# A minibinder against bacterial glucose-1-phosphatase

The target was a portion of bacterial glucose-1-phosphatase, an enzyme that removes phosphate from glucose 1-phosphate. Its site combined an exposed β-strand with a neighbouring, largely hydrophobic surface formed by helices.

Target sequence: MTLNIASLLTALQFKPYQLPGQYERTPIGGNILFQRWHDKNSNRDLLKVEYVYQSAEQLRNGDVLTLKHPPKRVTLQLEGCPTDANGYCSWDKFSEVLNEAVK

Starting binder, 78 residues: DAHLLRQLIRLIQPVLENPDEVAAAAEGAEEVEILPGVRVPAHIIRRVRDSGGRTLEVELSLSNADIEEIARAIERAQ

Modelled complex:
Amino acid sequence: MTLNIASLLTALQFKPYQLPGQYERTPIGGNILFQRWHDKNSNRDLLKVEYVYQSAEQLRNGDVLTLKHPPKRVTLQLEGCPTDANGYCSWDKFSEVLNEAVK
Amino acid sequence: DAHLLRQLIRLIQPVLENPDEVAAAAEGAEEVEILPGVRVPAHIIRRVRDSGGRTLEVELSLSNADIEEIARAIERAQ
């Protein structure tokens, strides 16, 4: 059995996404980042999920990831946790998604 | 297998729900126990504080290699 990023994203019902500069859905060397943020203005916790990866060009050239050659980032969206314009969704909604997925 | 996938998802919850406790346990360690008998590499749990209107409380970073390692840890605990 193969447990990987793709199976995790499917299980949590992430929406279809594209990674500009890449041809694969889960390119080699990529990471999925689950981030819990606290918003001081609203006093609410938020979730942001990013896919961090290197483009096919970066991988082919052997780029060293630096401030000049940073990795690419795409914010992902979940069906059960609608995101705002900046890609954040409700922490409480995300908690419900996790609870449902483990049943 | 749906069983292993459910266990991976169950691991994500306590990391993100208890950021201070989990980040403190991961500090200075090579591994941290997230679920009974399941130890994961500490480097997947990160903490960065920002100034301004929002602060990042905890970040869980997973590569395919990390997930493979976690899957093995889950299998050994069972």
């Amino acid at each position: 059995m193969t447990l990987n990023i793709a199976s995790l994203l499917t299980a949590l019902q992430f929406k279809p996404y594209q990674l500009p500069g890449q041809y694969e859905r889960t390119p080699i060397g990529g990471n999925i980042l689950f981030q819990r943020w606290h918003d001081k203005n609203s006093n609410r916790d938020l979730l942001k999920v990013e896919y961090v990866y290197q483009s096919a060009e970066q991988l082919r050239n052997g780029d060293v990831l630096t401030l000049k050659h940073p990795p690419k980032r795409v914010t992902l969206q979940l069906e059960g946790c609608p995101t705002d314009a900046n890609g954040y969704c409700s922490w409480d909604k995300f908690s419900e998604v996790l609870n449902e997925a483990v049943k | 297998d749906a069983h292993l996938l459910r266990q991976l998802i169950r691991l994500i919850q306590p990391v993100l729900e208890n950021p201070d406790e989990v980040a403190a346990a991961a500090e200075g360690a090579e591994e941290v126990e997230i679920l009974p008998g399941v130890r994961v590499p500490a480097h997947i749990i990160r903490r960065v504080r920002d100034s301004g209107g929002r602060t990042l409380e905890v970040e869980l970073s997973l590569s395919n290699a990390d997930i493979e390692e976690i899957a093995r840890a889950i299998e050994r605990a069972q």

The binder's third strand paired with the target backbone along Ile32 to Arg36. Its first helix lay across target Leu8, Phe34, Trp91, Leu98 and Val102, and its third helix met the target's N-terminus.

All structures and effects on binding were computed by a predictive model, not measured. Each step applied substitutions to the current lead, the best binder design up to that point.

## Step 1: Arg6→Glu

Arg6→Glu was predicted to be harmless but brought no gain, and was not kept. Either side chain at this first-helix position rested against target Val102, suggesting that the contact did not depend on charge.

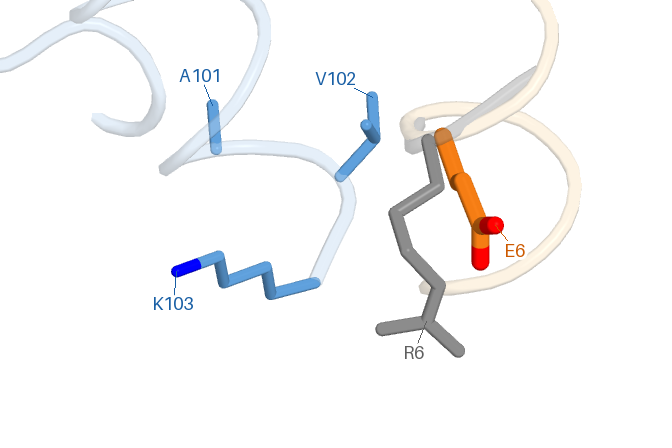
Arg6→Glu near target Val102 and Lys103, with the old side chain gray, the new one orange and target residues blue. Dashes in these pictures mark polar contacts in a single prediction; some don't hold up in repeat predictions, and the text doesn't count them.

## Step 2: Leu56→Met/Leu60→Asp

Leu56→Met/Leu60→Asp was predicted to weaken binding greatly. Binder Leu56, in a loop, had touched target Gln35 and Trp37, while Leu60 had paired with the backbone of target Phe34. The variant could not be placed reliably. A charge beside that aromatic residue was a plausible cause, though neither substitution was tested alone.

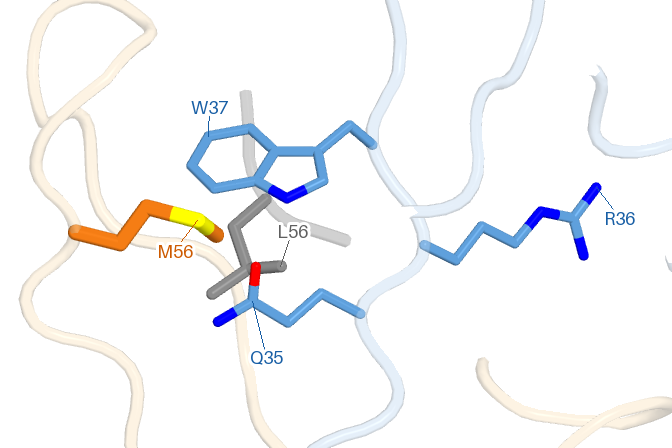
Leu56→Met, superimposed on the earlier pose, beside target Gln35, Arg36 and Trp37.

## Step 3: Asn64→Ser

Asn64→Ser came out level in the prediction and was set aside. The third-helix asparagine had hydrogen-bonded to the backbone of target Ile5. The shorter serine only grazed Ile5 and Gly30, so that bond appeared dispensable.

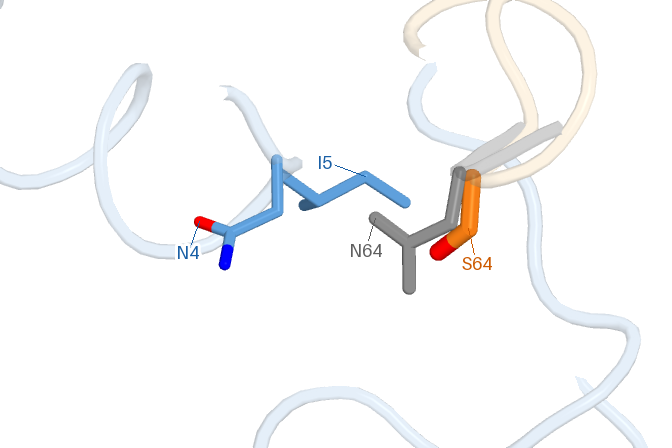
Asn64→Ser beside target Asn4 and Ile5.

## Step 4: Ile9→Trp/Val58→Glu

Ile9→Trp/Val58→Glu was expected to hurt. In the first helix, tryptophan reached target Phe34 and Phe94 but left Leu8 and Ala101, and the binder's own Leu8 lost its contacts. Glu58 kept the backbone bond to target Arg36. Either extra bulk in the helix or a new charge on the strand could have been responsible.

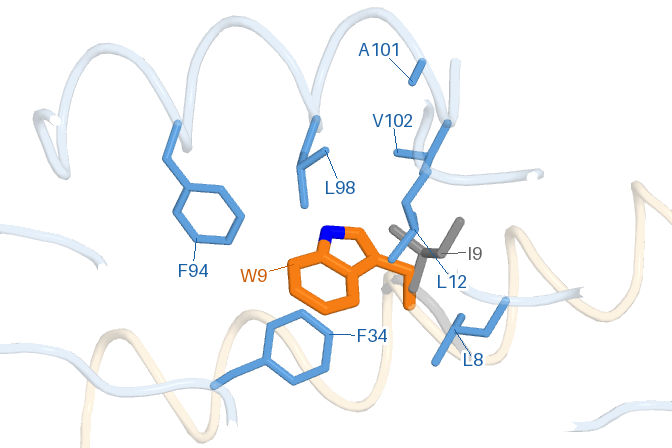
Ile9→Trp among target Leu8, Leu12, Phe34, Phe94, Leu98 and Val102.

## Step 5: Arg10→Ala

Arg10→Ala left predicted binding about the same, and the starting design remained the current lead. Alanine gave up a hydrogen bond from the first helix to the backbone of target Val102. Such bonds may be worth little where water competes for them.

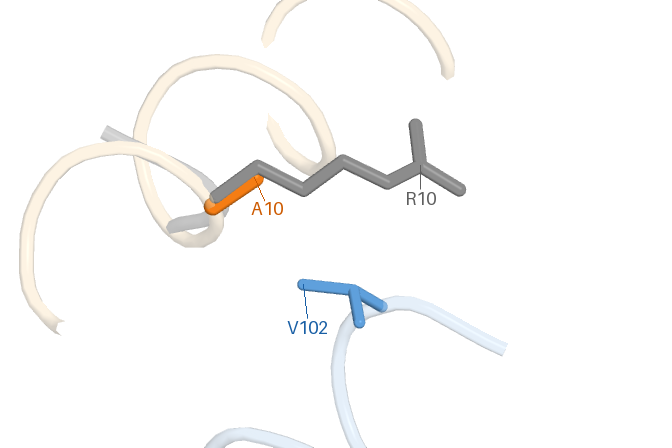
Arg10→Ala beside target Val102.

## Step 6: Leu16→Phe/Leu60→Ser

Leu16→Phe/Leu60→Ser came out behind in the prediction. Phenylalanine extended the first helix's contact from target Trp91 to Phe34, Phe94 and Leu98, but binder Ile12 lost touch with target Leu8 and Phe34. Serine preserved the strand pairing. The ring may have displaced its neighbour, or serine may have left a hydrophobic space unfilled.

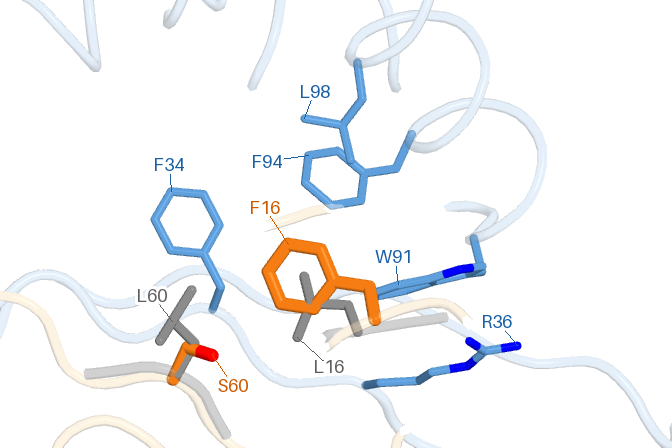
Leu16→Phe/Leu60→Ser with target Phe34, Arg36, Trp91, Phe94 and Leu98.

## Step 7: Glu57→Leu

Glu57→Leu was predicted to strengthen binding and became the current lead. On the third strand, glutamate had formed a salt bridge with target Arg36 but also sat near the negatively charged Asp45. Leucine kept the backbone bond to Arg36, lay against Arg36 and His38, and added Trp37. Relief of repulsion and better nonpolar contact probably outweighed the lost salt bridge.

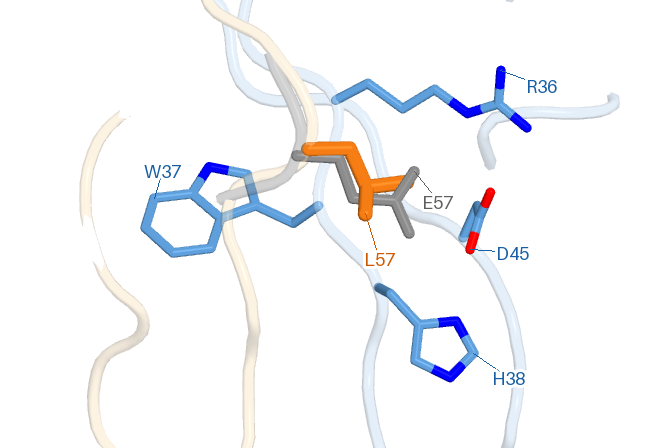
Glu57→Leu beside target Arg36, Trp37, His38 and Asp45.

## Step 8: Ile12→Tyr

The prediction put Ile12→Tyr far behind. Tyrosine still touched target Leu8 and added Phe34 and Leu98, but its first-helix neighbours Leu8, Arg10 and Leu16 all lost contacts. The larger, more polar side chain seemed to keep the helix from seating properly.

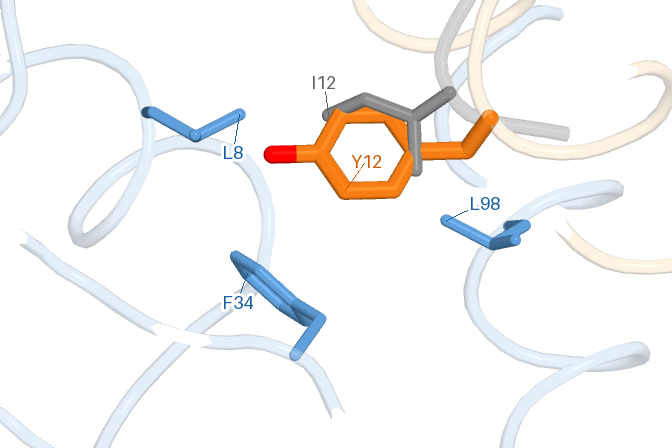
Ile12→Tyr among target Leu8, Phe34 and Leu98.

## Step 9: Glu59→Gln

Glu59→Gln was expected neither to help nor to hurt, and was not adopted. Both strand residues lay against target Leu33 and hydrogen-bonded to Gln35, a role that apparently needed no charge.

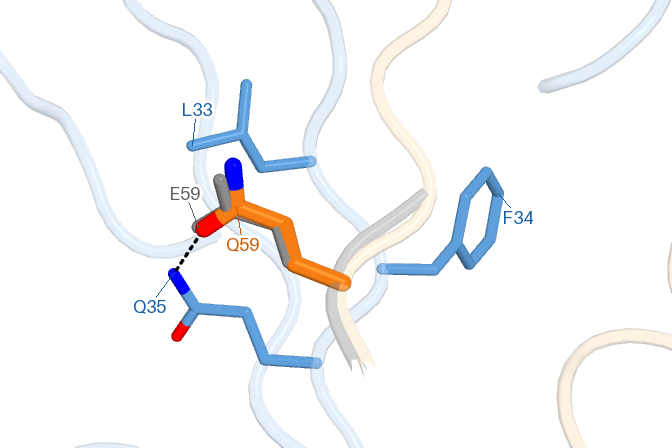
Glu59→Gln beside target Leu33, Phe34 and Gln35.

## Step 10: Leu62→Thr

Leu62→Thr was predicted to be very harmful. Leucine had paired with the backbone of target Ile32, and with threonine no dependable binding arrangement emerged. Since threonine offers the same backbone groups, leucine's larger hydrophobic side chain probably held this end of the strand in place.

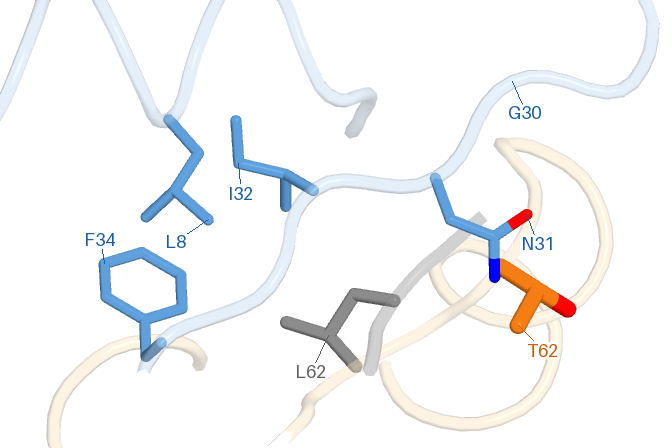
Leu62→Thr, overlaid on the earlier pose, near target Leu8, Ile32 and Phe34.

## Step 11: Thr55→Tyr/Leu60→Phe

Thr55→Tyr/Leu60→Phe was expected to hurt severely. The loop tyrosine added contact with target His38 and Lys40, phenylalanine met target Phe34 as leucine had, and the backbone bonds survived. These contacts did not explain the loss.

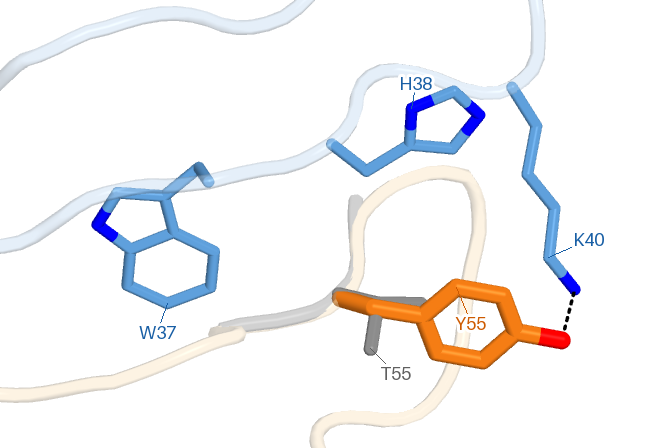
Thr55→Tyr beside target Trp37, His38 and Lys40.

## Step 12: Asn64→Asp

Asn64→Asp was predicted to weaken binding, although aspartate retained the hydrogen bond and contact with target Ile5. Neutral serine had been tolerated here, which pointed to the negative charge as the likely cost.

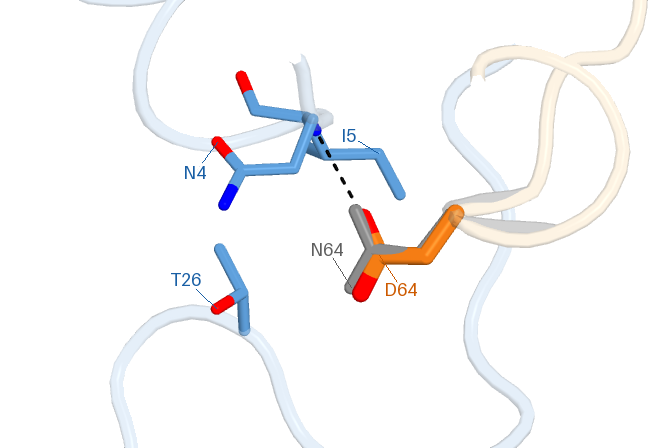
Asn64→Asp near target Asn4, Ile5 and Thr26.

## Step 13: Asp20→Glu/Leu57→Glu

Asp20→Glu/Leu57→Glu fell behind in the prediction. Position 20, in the second helix, had no lasting target contact in either form. Restoring Glu57 recovered the salt bridge to target Arg36, but lost Trp37 and returned a like charge beside Asp45, consistent with the reading of step 7.

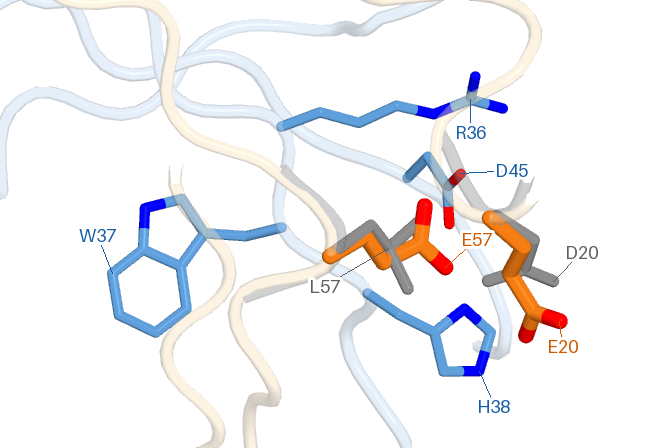
Asp20→Glu/Leu57→Glu with target Arg36, Trp37, His38 and Asp45.

## Step 14: Ala23→Val/Thr55→Gly

Ala23→Val/Thr55→Gly was predicted to be helpful, and both substitutions were carried forward. Position 23, in the second helix, made no persistent target contact. Glycine kept the backbone bond to target His38, and binder Gln13 gained contact with target Val102. Glycine may have eased the loop's geometry, or valine improved the binder's own packing; their contributions were not separated.

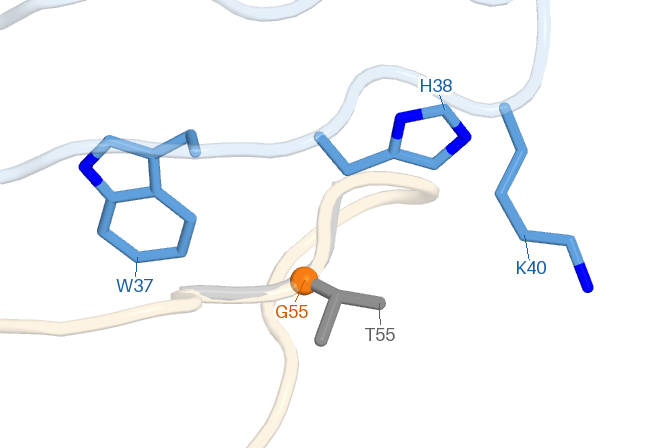
Thr55→Gly beside target Trp37, His38 and Lys40.

## Step 15: Asp66→Asn

Asp66→Asn was predicted to weaken binding sharply. Both third-helix residues merely brushed target Asn31, so local contacts offered no explanation. Farther away, binder Gln13, Leu16 and Glu17 lost interactions with target Val102, Phe34 and Arg36 respectively, hinting at an indirect effect.

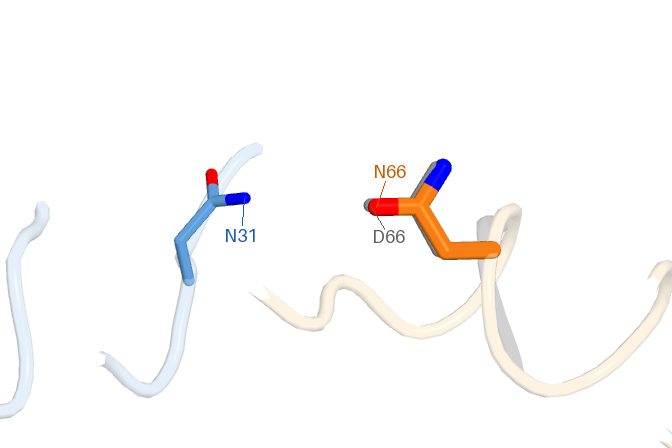
Asp66→Asn near target Asn31.

## Step 16: Pro14→Thr/Leu56→Pro

Pro14→Thr/Leu56→Pro came out ahead in the prediction and became the current lead. Pro56 met target Gln35 and Trp37 as leucine had, and position 14 still had no stable target contact. Binder Leu16 reached target Phe94, while Leu5, Arg6 and Gln13 shed contacts. Removing proline from the first helix may have relaxed it, and adding one may have stiffened the loop, but neither effect was isolated.

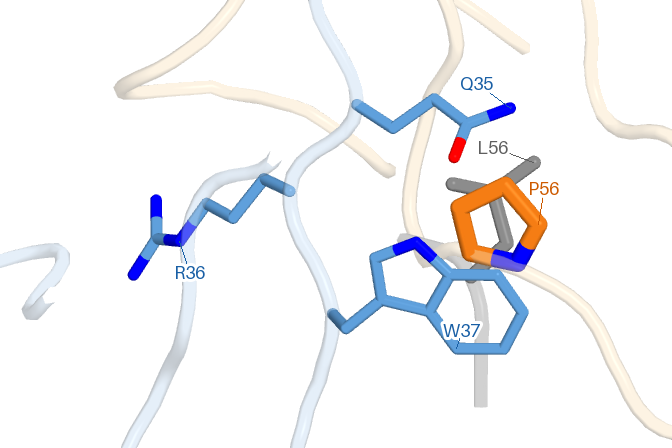
Leu56→Pro beside target Gln35, Arg36 and Trp37.

## Step 17: Leu16→Tyr/Val58→Tyr

Leu16→Tyr/Val58→Tyr was predicted to be harmful. Tyr16 kept target Trp91 and reached Ser95, but lost Phe34, Phe94 and the backbone hydrogen bond to Arg36. Tyr58 made a new hydrogen bond to that arginine. The forfeited hydrophobic contact may have mattered more, although either ring could have caused crowding.

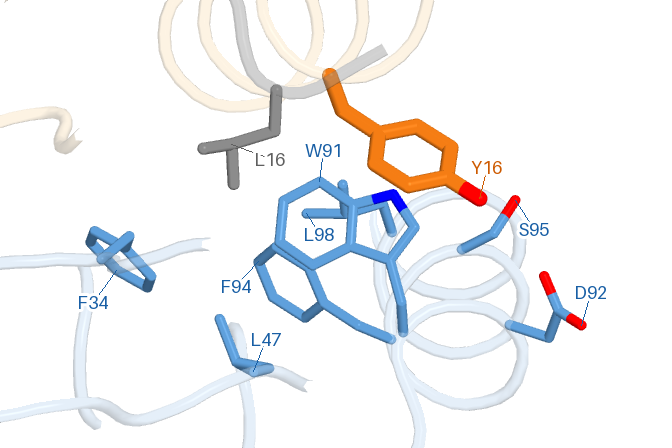
Leu16→Tyr among target Phe34, Trp91, Phe94 and Ser95.

## Step 18: Leu57→Tyr

Leu57→Tyr made no clear difference to predicted binding, so leucine stayed. Tyrosine touched only target Trp37, giving up His38 and Arg36, backbone bond included. This tolerance suggested that avoiding negative charge mattered more here than exact shape.

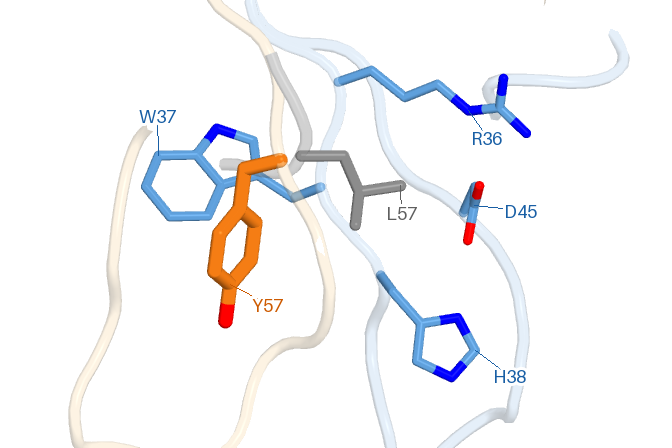
Leu57→Tyr beside target Arg36, Trp37, His38 and Asp45.

## The resulting design

The best design was that of step 16, which carried Pro14→Thr/Ala23→Val/Thr55→Gly/Leu56→Pro/Glu57→Leu. It came out far ahead of the start in the prediction, with a confidently modelled interface.

Final sequence: DAHLLRQLIRLIQTVLENPDEVVAAAEGAEEVEILPGVRVPAHIIRRVRDSGGRGPLVELSLSNADIEEIARAIERAQ

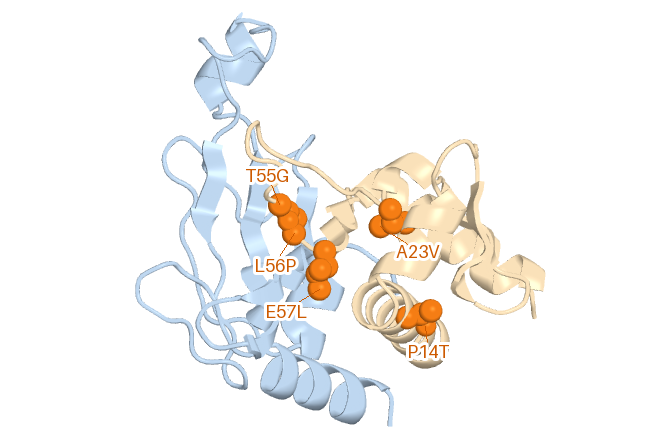
The final complex, with the target pale blue, the binder pale orange and side chains that differ from the start as orange spheres.

## What this target wants from a binder

The predictions favored a strand, binder residues 57 to 62, paired with target Ile32, Phe34 and Arg36. They preferred leucine to threonine at 62 and an uncharged residue, leucine or tyrosine, at 57. Glutamate and glutamine served equally at 59. Leucine remained the safest choice at 60, though its replacements were tested only in pairs. Gly55 and Pro56 appeared in favored designs, each alongside another substitution.

Beside the strand, aliphatic side chains at binder positions 5, 8, 9, 12 and 16 covered the hydrophobic surface, while Ile67 and Ala71 met the target's N-terminus. The binder's arginines at 6 and 10 were individually replaceable.

The predictions argued against negative charge at binder positions 57 and 64, tyrosine at 12 and asparagine in place of Asp66. With less certainty, they disfavored aromatic rings at 9, 16, 55, 58 and 60, and acids at 58 and 60. Larger side chains often reached more of the target while the design as a whole was predicted to bind less well.